A nanobody against the bacterial ribonuclease VapC

A histidine on one of the helices of the bacterial ribonuclease VapC offered this nanobody both a ring to lean against and a hydrogen-bonding partner. Beside it lay a mostly nonpolar surface of leucines, an isoleucine and loop prolines. Nothing was measured in a lab: all structures were predicted, and each effect was judged from the computed interface.

Target sequence: MRVFLLDVNVLIALIDPAHVQHDAAHDWFAAHGKQAWATCPLTENGVLRIVGHPRYPNSPGTPAEVAQLMKGLRILPGYVFWPDNISLLDIEMMDTERLLSSGQVTNSYLLALACAHKGQLATFDRRLVTDAVCGGAQGLHLIG

Starting nanobody: EVQLVESGGGLVQAGGSLRLSCVASGITFGNFWNAWYRQPPGNERDWVATIFGSFTWYADSVKGRFTVSRDNAKNTLYLQMNSLEPEDTATYYCWDFRHYIWGQGTLVTVSS

Predicted structure:
């Protein structure tokens, strides 16, 4: 069974009922994602930083309060935690000459981590460039 | 088995108040994600309010008028609805994210 690493935008859409993609995230999670899904420290930290920011619309509060939400998600069935244990400088996994913009770095990392676990990165980001990750196209799951 | 049962719906005049309850059986709500949705006659189901841990969120259309709360000792989710308007007329559903289950719904009718 393939495990979906949930991108930050998917996690945010799941937890924020006012998010424009909230319904799409829940429909996808019910149909596909809930059977086997993962977070990593980078995606968890991303959610805390973004949703816990005072300027996030309808923020539930501080990063501490968002952390309680994230802890609640981790007890759901099908969840697995993936440590951040790979490097973008690893020539077996990466074609670093294809890291052409700073905007690719985080997405390439998450994609590479998902590929290393033989899973997929689930994301709403249609602009995600897979070129820098060996086998990256097969590791990408676009929602919606 | 696992069941959510809503109650407290009925007919109320505009400006009035109602308190909806949703009792869970076969599971314990705890501090996890529960929500109220509503389905107006002839329309799709719309999100109303969410509670998760100490956090609450509300649809813009109900902010300041509705309050979601949960009593874990009674295993019950509540929706306090104040200053009701005819537009609030709908069947109200309780949702549990952890088990992906809905209640059967309770009808609220707000007369002008």
């Amino acid at each position: 069974m393939r495990v979906f690493l949930l991108d930050v935008n998917v996690l945010i859409a799941l937890i924020d009922p006012a998010h424009v993609q909230h319904d799409a995230a829940h429909d996808w999670f019910a149909a596909h994602g809930k059977q086997a899904w993962a977070t990593c420290p980078l995606t968890e930290n991303g959610v805390l930083r973004i949703v816990g920011h005072p300027r996030y619309p309808n923020s539930p509060g501080t990063p501490a309060e968002v952390a309680q939400l994230m802890k609640g998600l981790r007890i759901l069935p099908g969840y697995v935690f993936w440590p951040d244990n790979i490097s973008l400088l690893d020539i077996e996994m990466m074609d670093t000459e294809r890291l052409l913009s700073s905007g690719q770095v985080t997405n390439s990392y998450l994609l590479a981590l998902a590929c290393a676990h033989k899973g997929q990165l689930a994301t709403f980001d249609r602009r995600l460039v897979t070129d820098a990750v060996c086998g990256g196209a097969q590791g990408l799951h676009l929602i919606g | 088995e696992v069941q959510l049962v809503e109650s407290g719906g009925g007919l109320v005049q505009a400006g009035g108040s109602l308190r909806l309850s949703c009792v869970a059986s076969g599971i314990t709500f705890g501090n996890f994600w529960n929500a109220w949705y509503r389905q107006p006659p002839g329309n799709e189901r719309d999100w109303v309010a969410t509670i998760f841990g100490s956090f609450t969120w509300y649809a813009d259309s109900v902010k300041g008028r509705f309050t979601v709360s949960r009593d874990n000792a009674k295993n019950t989710l509540y929706l306090q609805m104040n200053s009701l308007e005819p537009e609030d007329t709908a069947t109200y559903y309780c949702w549990d994210f952890r088990h992906y289950i809905w209640g059967q719904g309770t009808l609220v009718t707000v007369s002008s």

Numbering runs sequentially along each chain and follows no antibody scheme. Initially, the binder's CDR1 residues F32 and W33 lay near target L76 and I15, respectively. CDR2 covered the target's P17, P60 and L69, while F97 and Y100 of CDR3 met its histidine, H26. Each design was compared with the best so far, called the working design.

G53E was predicted to give a tighter binder than the start and became the working design. Neither glycine nor glutamate at this CDR2 position held a steady target contact. The effect may have been indirect, as binder W33 traded target L14 for L69 and framework Y37 gained a hydrogen bond to target H22.

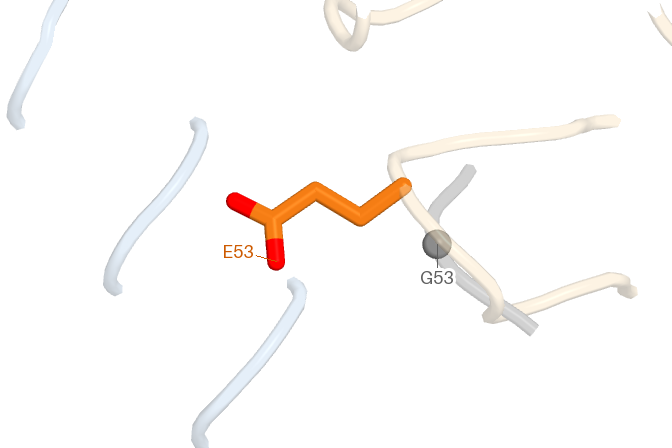
G53E is shown with no target residue near enough to draw; close-ups colour the old side chain gray, the new one orange and target residues blue. Only one of the repeated predictions is pictured each time, with dashes for its possible hydrogen bonds; some don't hold up in repeat predictions, and the text doesn't count them.

After F52V/H99Y, predicted affinity rose sharply, and both edits were kept. In CDR2, the smaller V52 met target L69 and G72, where phenylalanine had met Q68 and G72. Position 99 in CDR3 had no stable contact either way, though its neighbours R98 and Y100 reached target P77 and K34, respectively. Neither edit could be credited alone.

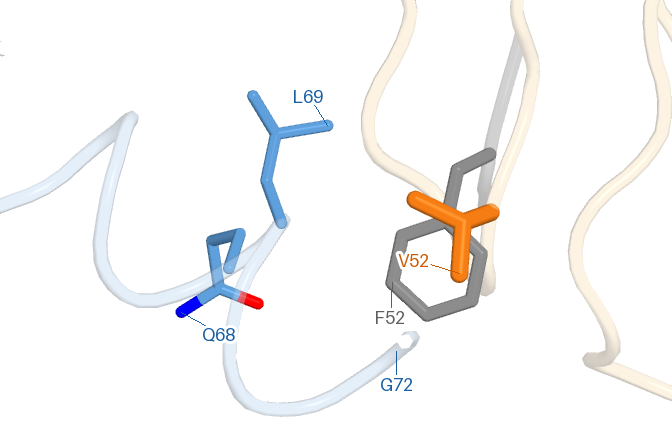
F52V is shown with target Q68, L69 and G72.

For N31L/W95Q, modelled binding showed a large loss relative to the working design. N31 in CDR1 had only brushed target I75, and leucine found no lasting contact. At the base of CDR3, W95 had rested against target H26, which glutamine failed to hold. Losing that broad ring may have mattered, but the edits were not separated.

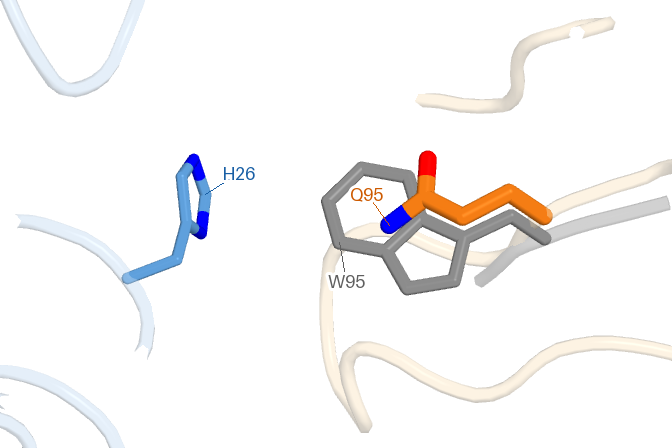
W95Q is shown with target H26.

Computed binding strength for F32N/F97S seemed far lower than for the working design. Binder F32 had lain against target I75, which asparagine only grazed. F97 had spanned target H26, F29, L73 and L76, whereas serine made only glancing contacts. Small polar side chains probably covered this nonpolar patch poorly.

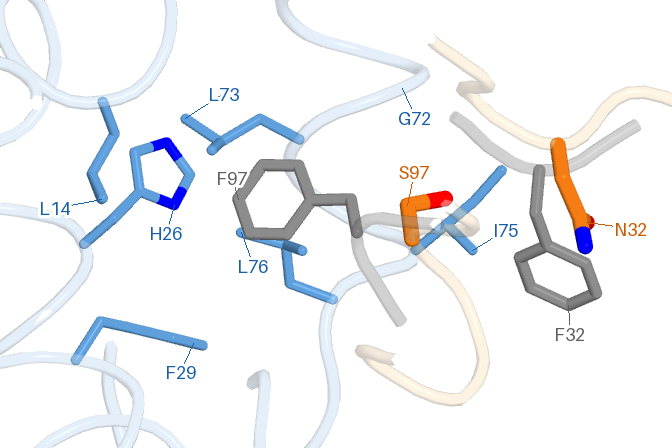
F32N/F97S is shown with target residues including H26, F29, L73, I75 and L76.

F55H/R98M was a major predicted setback. In CDR2, F55 had covered target P60, E65, Q68 and L69, and in CDR3, R98 had lain along target L76 and P77. The variant could not be placed reliably, so there were no new contacts to explain the loss.

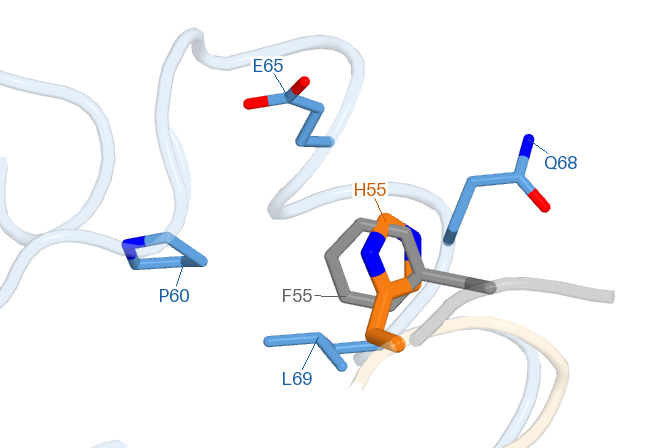
F55H is shown with target P60, E65, Q68 and L69.

V52S/Y100T was expected to make a much looser binder. It removed a nonpolar contact with target L69 and G72, along with a tyrosine that hydrogen-bonded to target H26 and touched F29, A30 and K34. Shortening the tyrosine plausibly cost that reach, although this binding mode was also too uncertain to interpret.

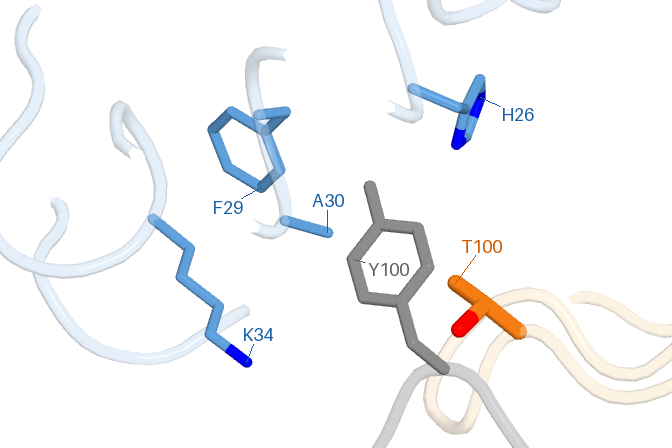
Y100T is shown with target H26, F29, A30 and K34.

Predicted affinity fell steeply after V52D/Y100A, and the nanobody docked differently. Binder D52 left target L69 and G72 for a salt bridge with K34, while A100 lay by target P17, away from H26. A buried carboxylate would be expected to suit the original leucine surface badly, though the lost tyrosine could also have been responsible.

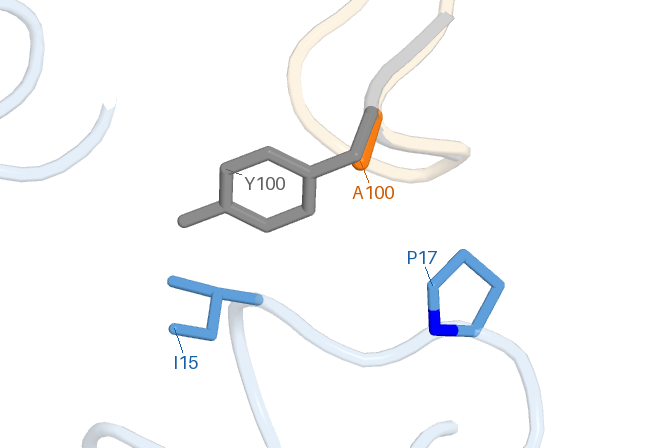
Y100A is shown with target I15 and P17, with the old binder laid onto the new pose.

The modelled result for F32N/W57A was a heavy loss against the working design, again in another orientation. Binder N32 gave up phenylalanine's contact with target I75. In CDR2, W57 had bridged target I15, D16, P17, P60 and L69, whereas alanine met only Q68 and L69. The missing rings may have been what held the nanobody in place.

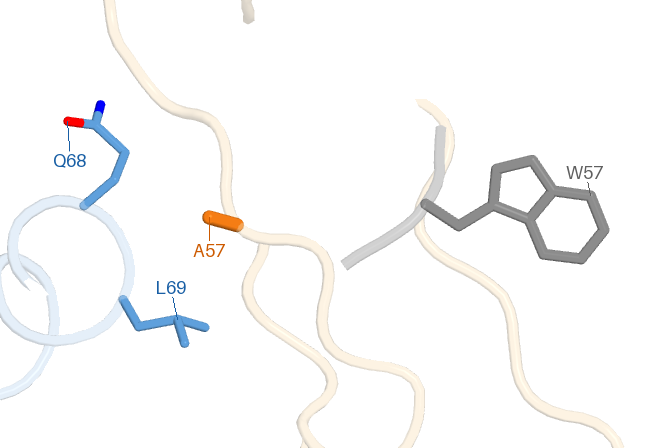
W57A is shown with target Q68 and L69, with the old binder laid onto the new pose.

With W33F/V52F, predicted binding looked much weaker than the working design's. Binder W33 had touched target I15, L69, G72 and L73, and phenylalanine retained only L69. F52 met the same L69 and G72 as valine had. That pointed to the smaller ring at 33 as the likelier cause, without proving it.

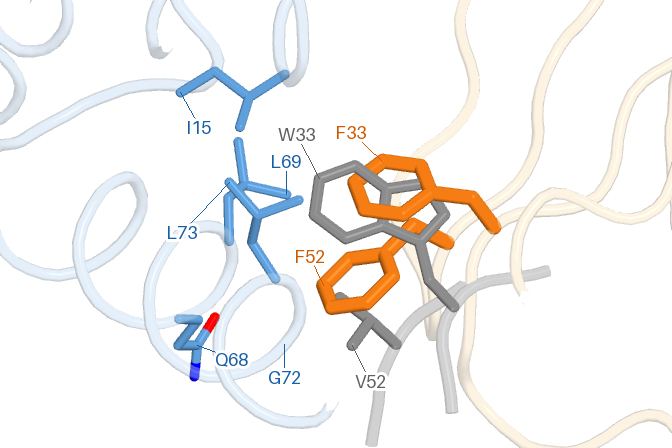
W33F/V52F is shown with target I15, Q68, L69, G72 and L73.

W57F alone was computed to be a large step backward. Phenylalanine kept target L69 but lost I15, D16, P17 and P60. The nanobody shifted, and its F55 slipped off target E65 and L69. Being aromatic was evidently not enough here, and the site seemed to need the breadth of tryptophan's fused rings.

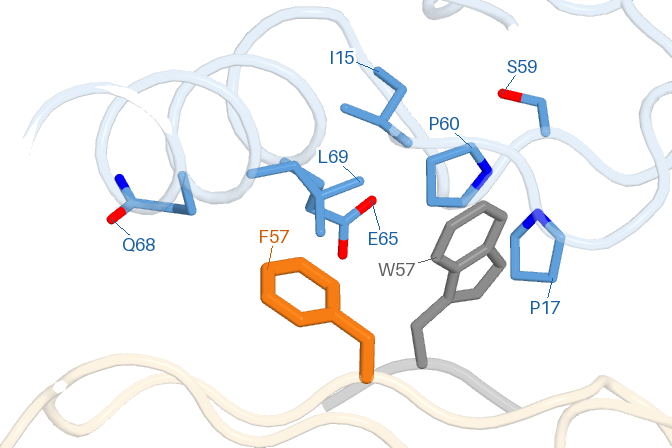
W57F is shown with target residues including I15, P17, P60 and L69.

N31D/R98V was predicted to bind about as tightly as the working design, and it was not kept. Binder D31 skimmed target I75 just as asparagine had, and V98 preserved the contacts with target L76 and P77. Arginine had apparently supplied nonpolar surface there, with little need for its charge.

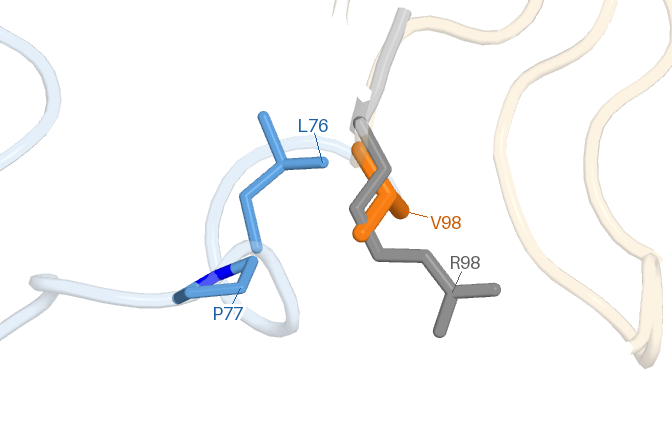
R98V is shown with target L76 and P77.

Modelled affinity increased following F97L/R98Y, which became the working design. Binder L97 retained only target L76 from phenylalanine's wider footprint, and Y98 took over arginine's contacts with L76 and P77. Tyrosine's ring may have suited that nonpolar edge, and the backbone of binder Y58 gained a hydrogen bond to target N58. The contacts did not clearly account for the gain.

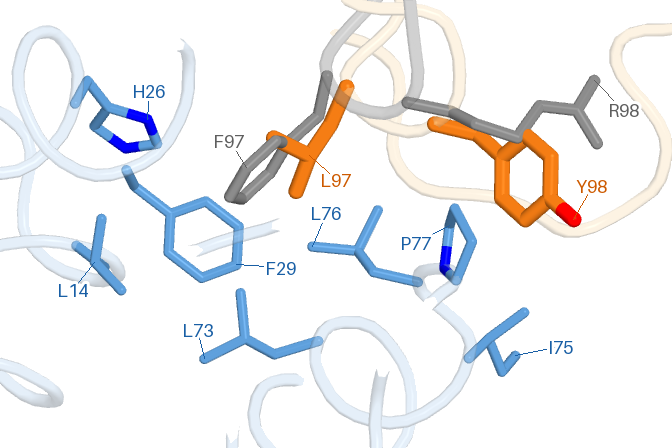
F97L/R98Y is shown with target residues including H26, F29, L73, L76 and P77.

For F55S/Y98R, computed binding was roughly at parity, so the working design stayed. Binder S55 gave up target P60 and L69 but kept Q68 and hydrogen-bonded to E65, while neighbouring S54 bonded to Q68. The restored R98 touched target L76 but not P77. The new polar contacts may have offset the lost ring.

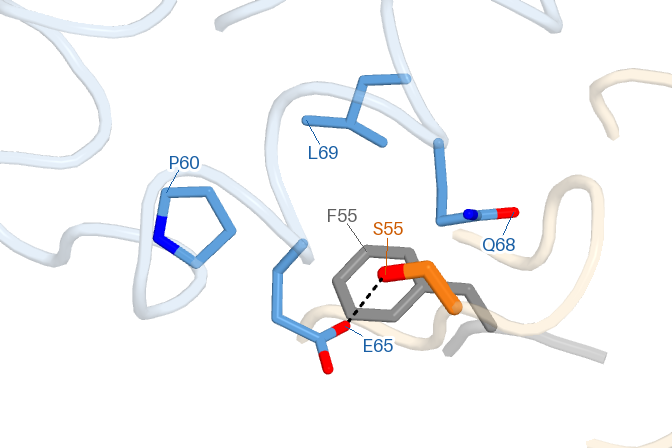
F55S is shown with target P60, E65, Q68 and L69.

Predicted binding strength for V52F/Y100R was higher, and both edits were carried forward. Binder V52 had by now only grazed the target, whereas phenylalanine settled against L69 and G72, where glycine leaves room for a ring. R100 lost tyrosine's contacts with target F29 and K34 but kept A30, hydrogen-bonded to the H26 backbone and formed a salt bridge with D27. Either the fuller packing or the charge pairing could have helped.

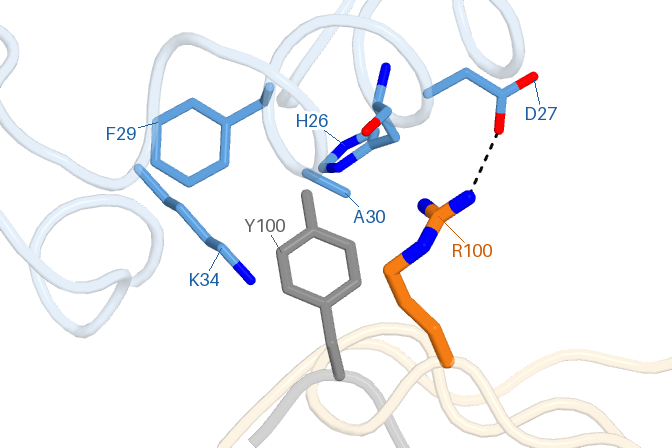
Y100R is shown with target H26, D27, F29, A30 and K34.

F32Y/F55L was a substantial setback in the prediction. Binder Y32 kept target L76 but left L73 for a hydrogen bond to H26. L55 retained L69 and lost P60, E65 and Q68, without the polar bond serine had made. Binder W33 also came away from target P17, L69 and G72, suggesting a wider disturbance.

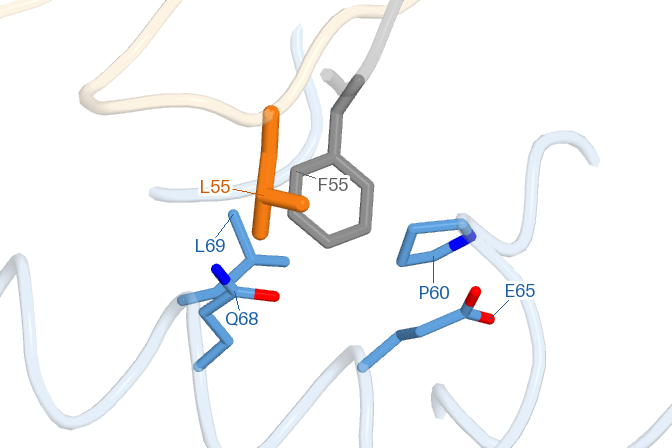
F55L is shown with target P60, E65, Q68 and L69.

F52Y/Y98I was modelled as a far looser binder, with no dependable docked arrangement. Binder F52 had sat against target L69 and G72, and Y98 against I75 and L76. Since position 98 had earlier tolerated valine, the added hydroxyl at 52 was a tentative suspect.

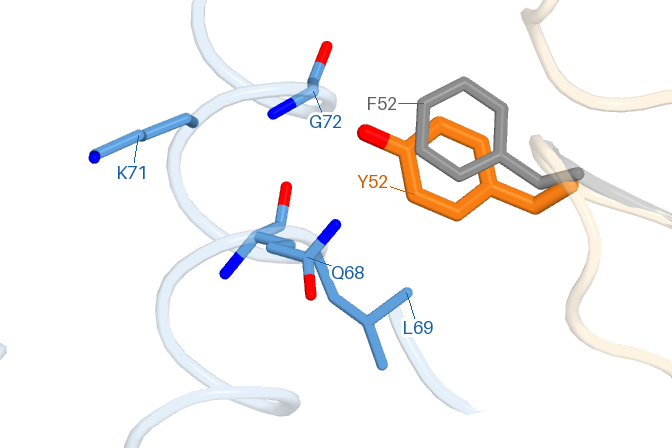
F52Y is shown with target Q68, L69, K71 and G72, with the variant laid onto the earlier design's pose.

Expected affinity dropped markedly after F32I/F52R. Binder I32 lost phenylalanine's hold on target L73 and L76, and R52 kept G72 but not L69. Binder W33 also lost its hydrogen bond to the target I15 backbone. Isoleucine may have been too short, and arginine too polar for this surface.

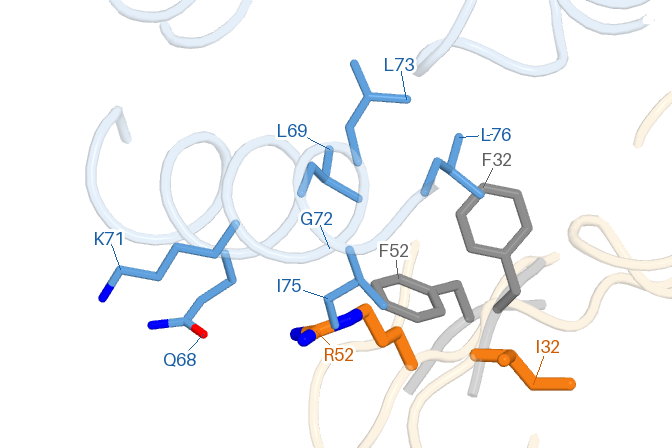
F32I/F52R is shown with target residues including L69, G72, L73 and L76.

The predicted result for L97P was a large loss relative to the working design. Proline still touched target H26, as leucine by then did, but binder F32 left target L73, and W33 lost both P17 and its bond to the I15 backbone. Proline's constrained backbone may have reshaped CDR3 and displaced CDR1.

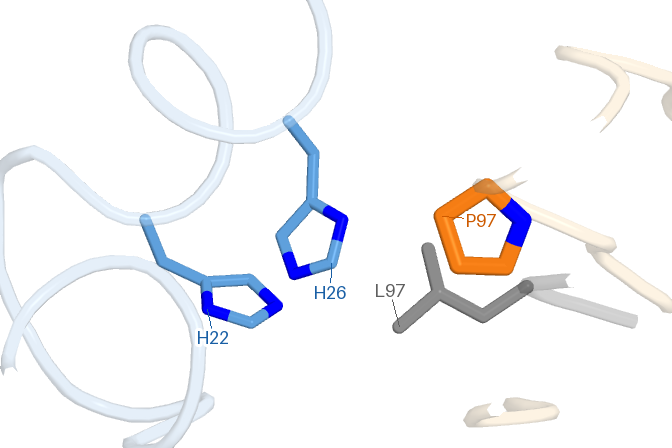
L97P is shown with target H22 and H26.

The best design overall was the one reached with V52F/Y100R. It carried G53E/F97L/R98Y/H99Y/Y100R, with position 52 back at phenylalanine. Its interface was modelled with confidence, and it was predicted to bind far better than the start.

Final nanobody: EVQLVESGGGLVQAGGSLRLSCVASGITFGNFWNAWYRQPPGNERDWVATIFESFTWYADSVKGRFTVSRDNAKNTLYLQMNSLEPEDTATYYCWDLYYRIWGQGTLVTVSS

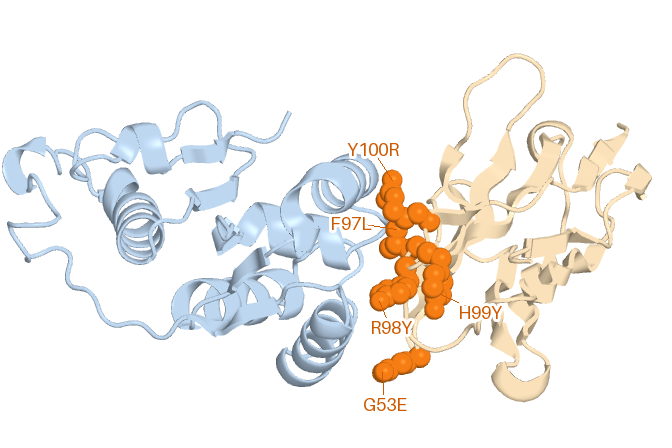
The final complex has the target in pale blue, the binder in pale orange and side chains that differ from the start as orange spheres.

The predictions favoured a broad aromatic face on the binder: W33 and W57 over the target's I15, P17 and L69, F32 against L73 and L76, and phenylalanine or valine at 52 against L69 and G72. In CDR3 they favoured leucine or phenylalanine at 97, and a long side chain at 100 that could hydrogen-bond near target H26, with arginine also reaching D27. Binder position 98 accepted tyrosine, valine or arginine along target L76, and 55 took phenylalanine or, in one pairing, a serine bonded to target E65.

The clearest things to avoid, each tested alone, were shrinking binder W57 and putting proline at 97. On the weaker evidence of paired edits, the predictions also disfavoured replacing F32, W33 or W95, placing a polar or charged group at 52, and shortening the side chain at 100.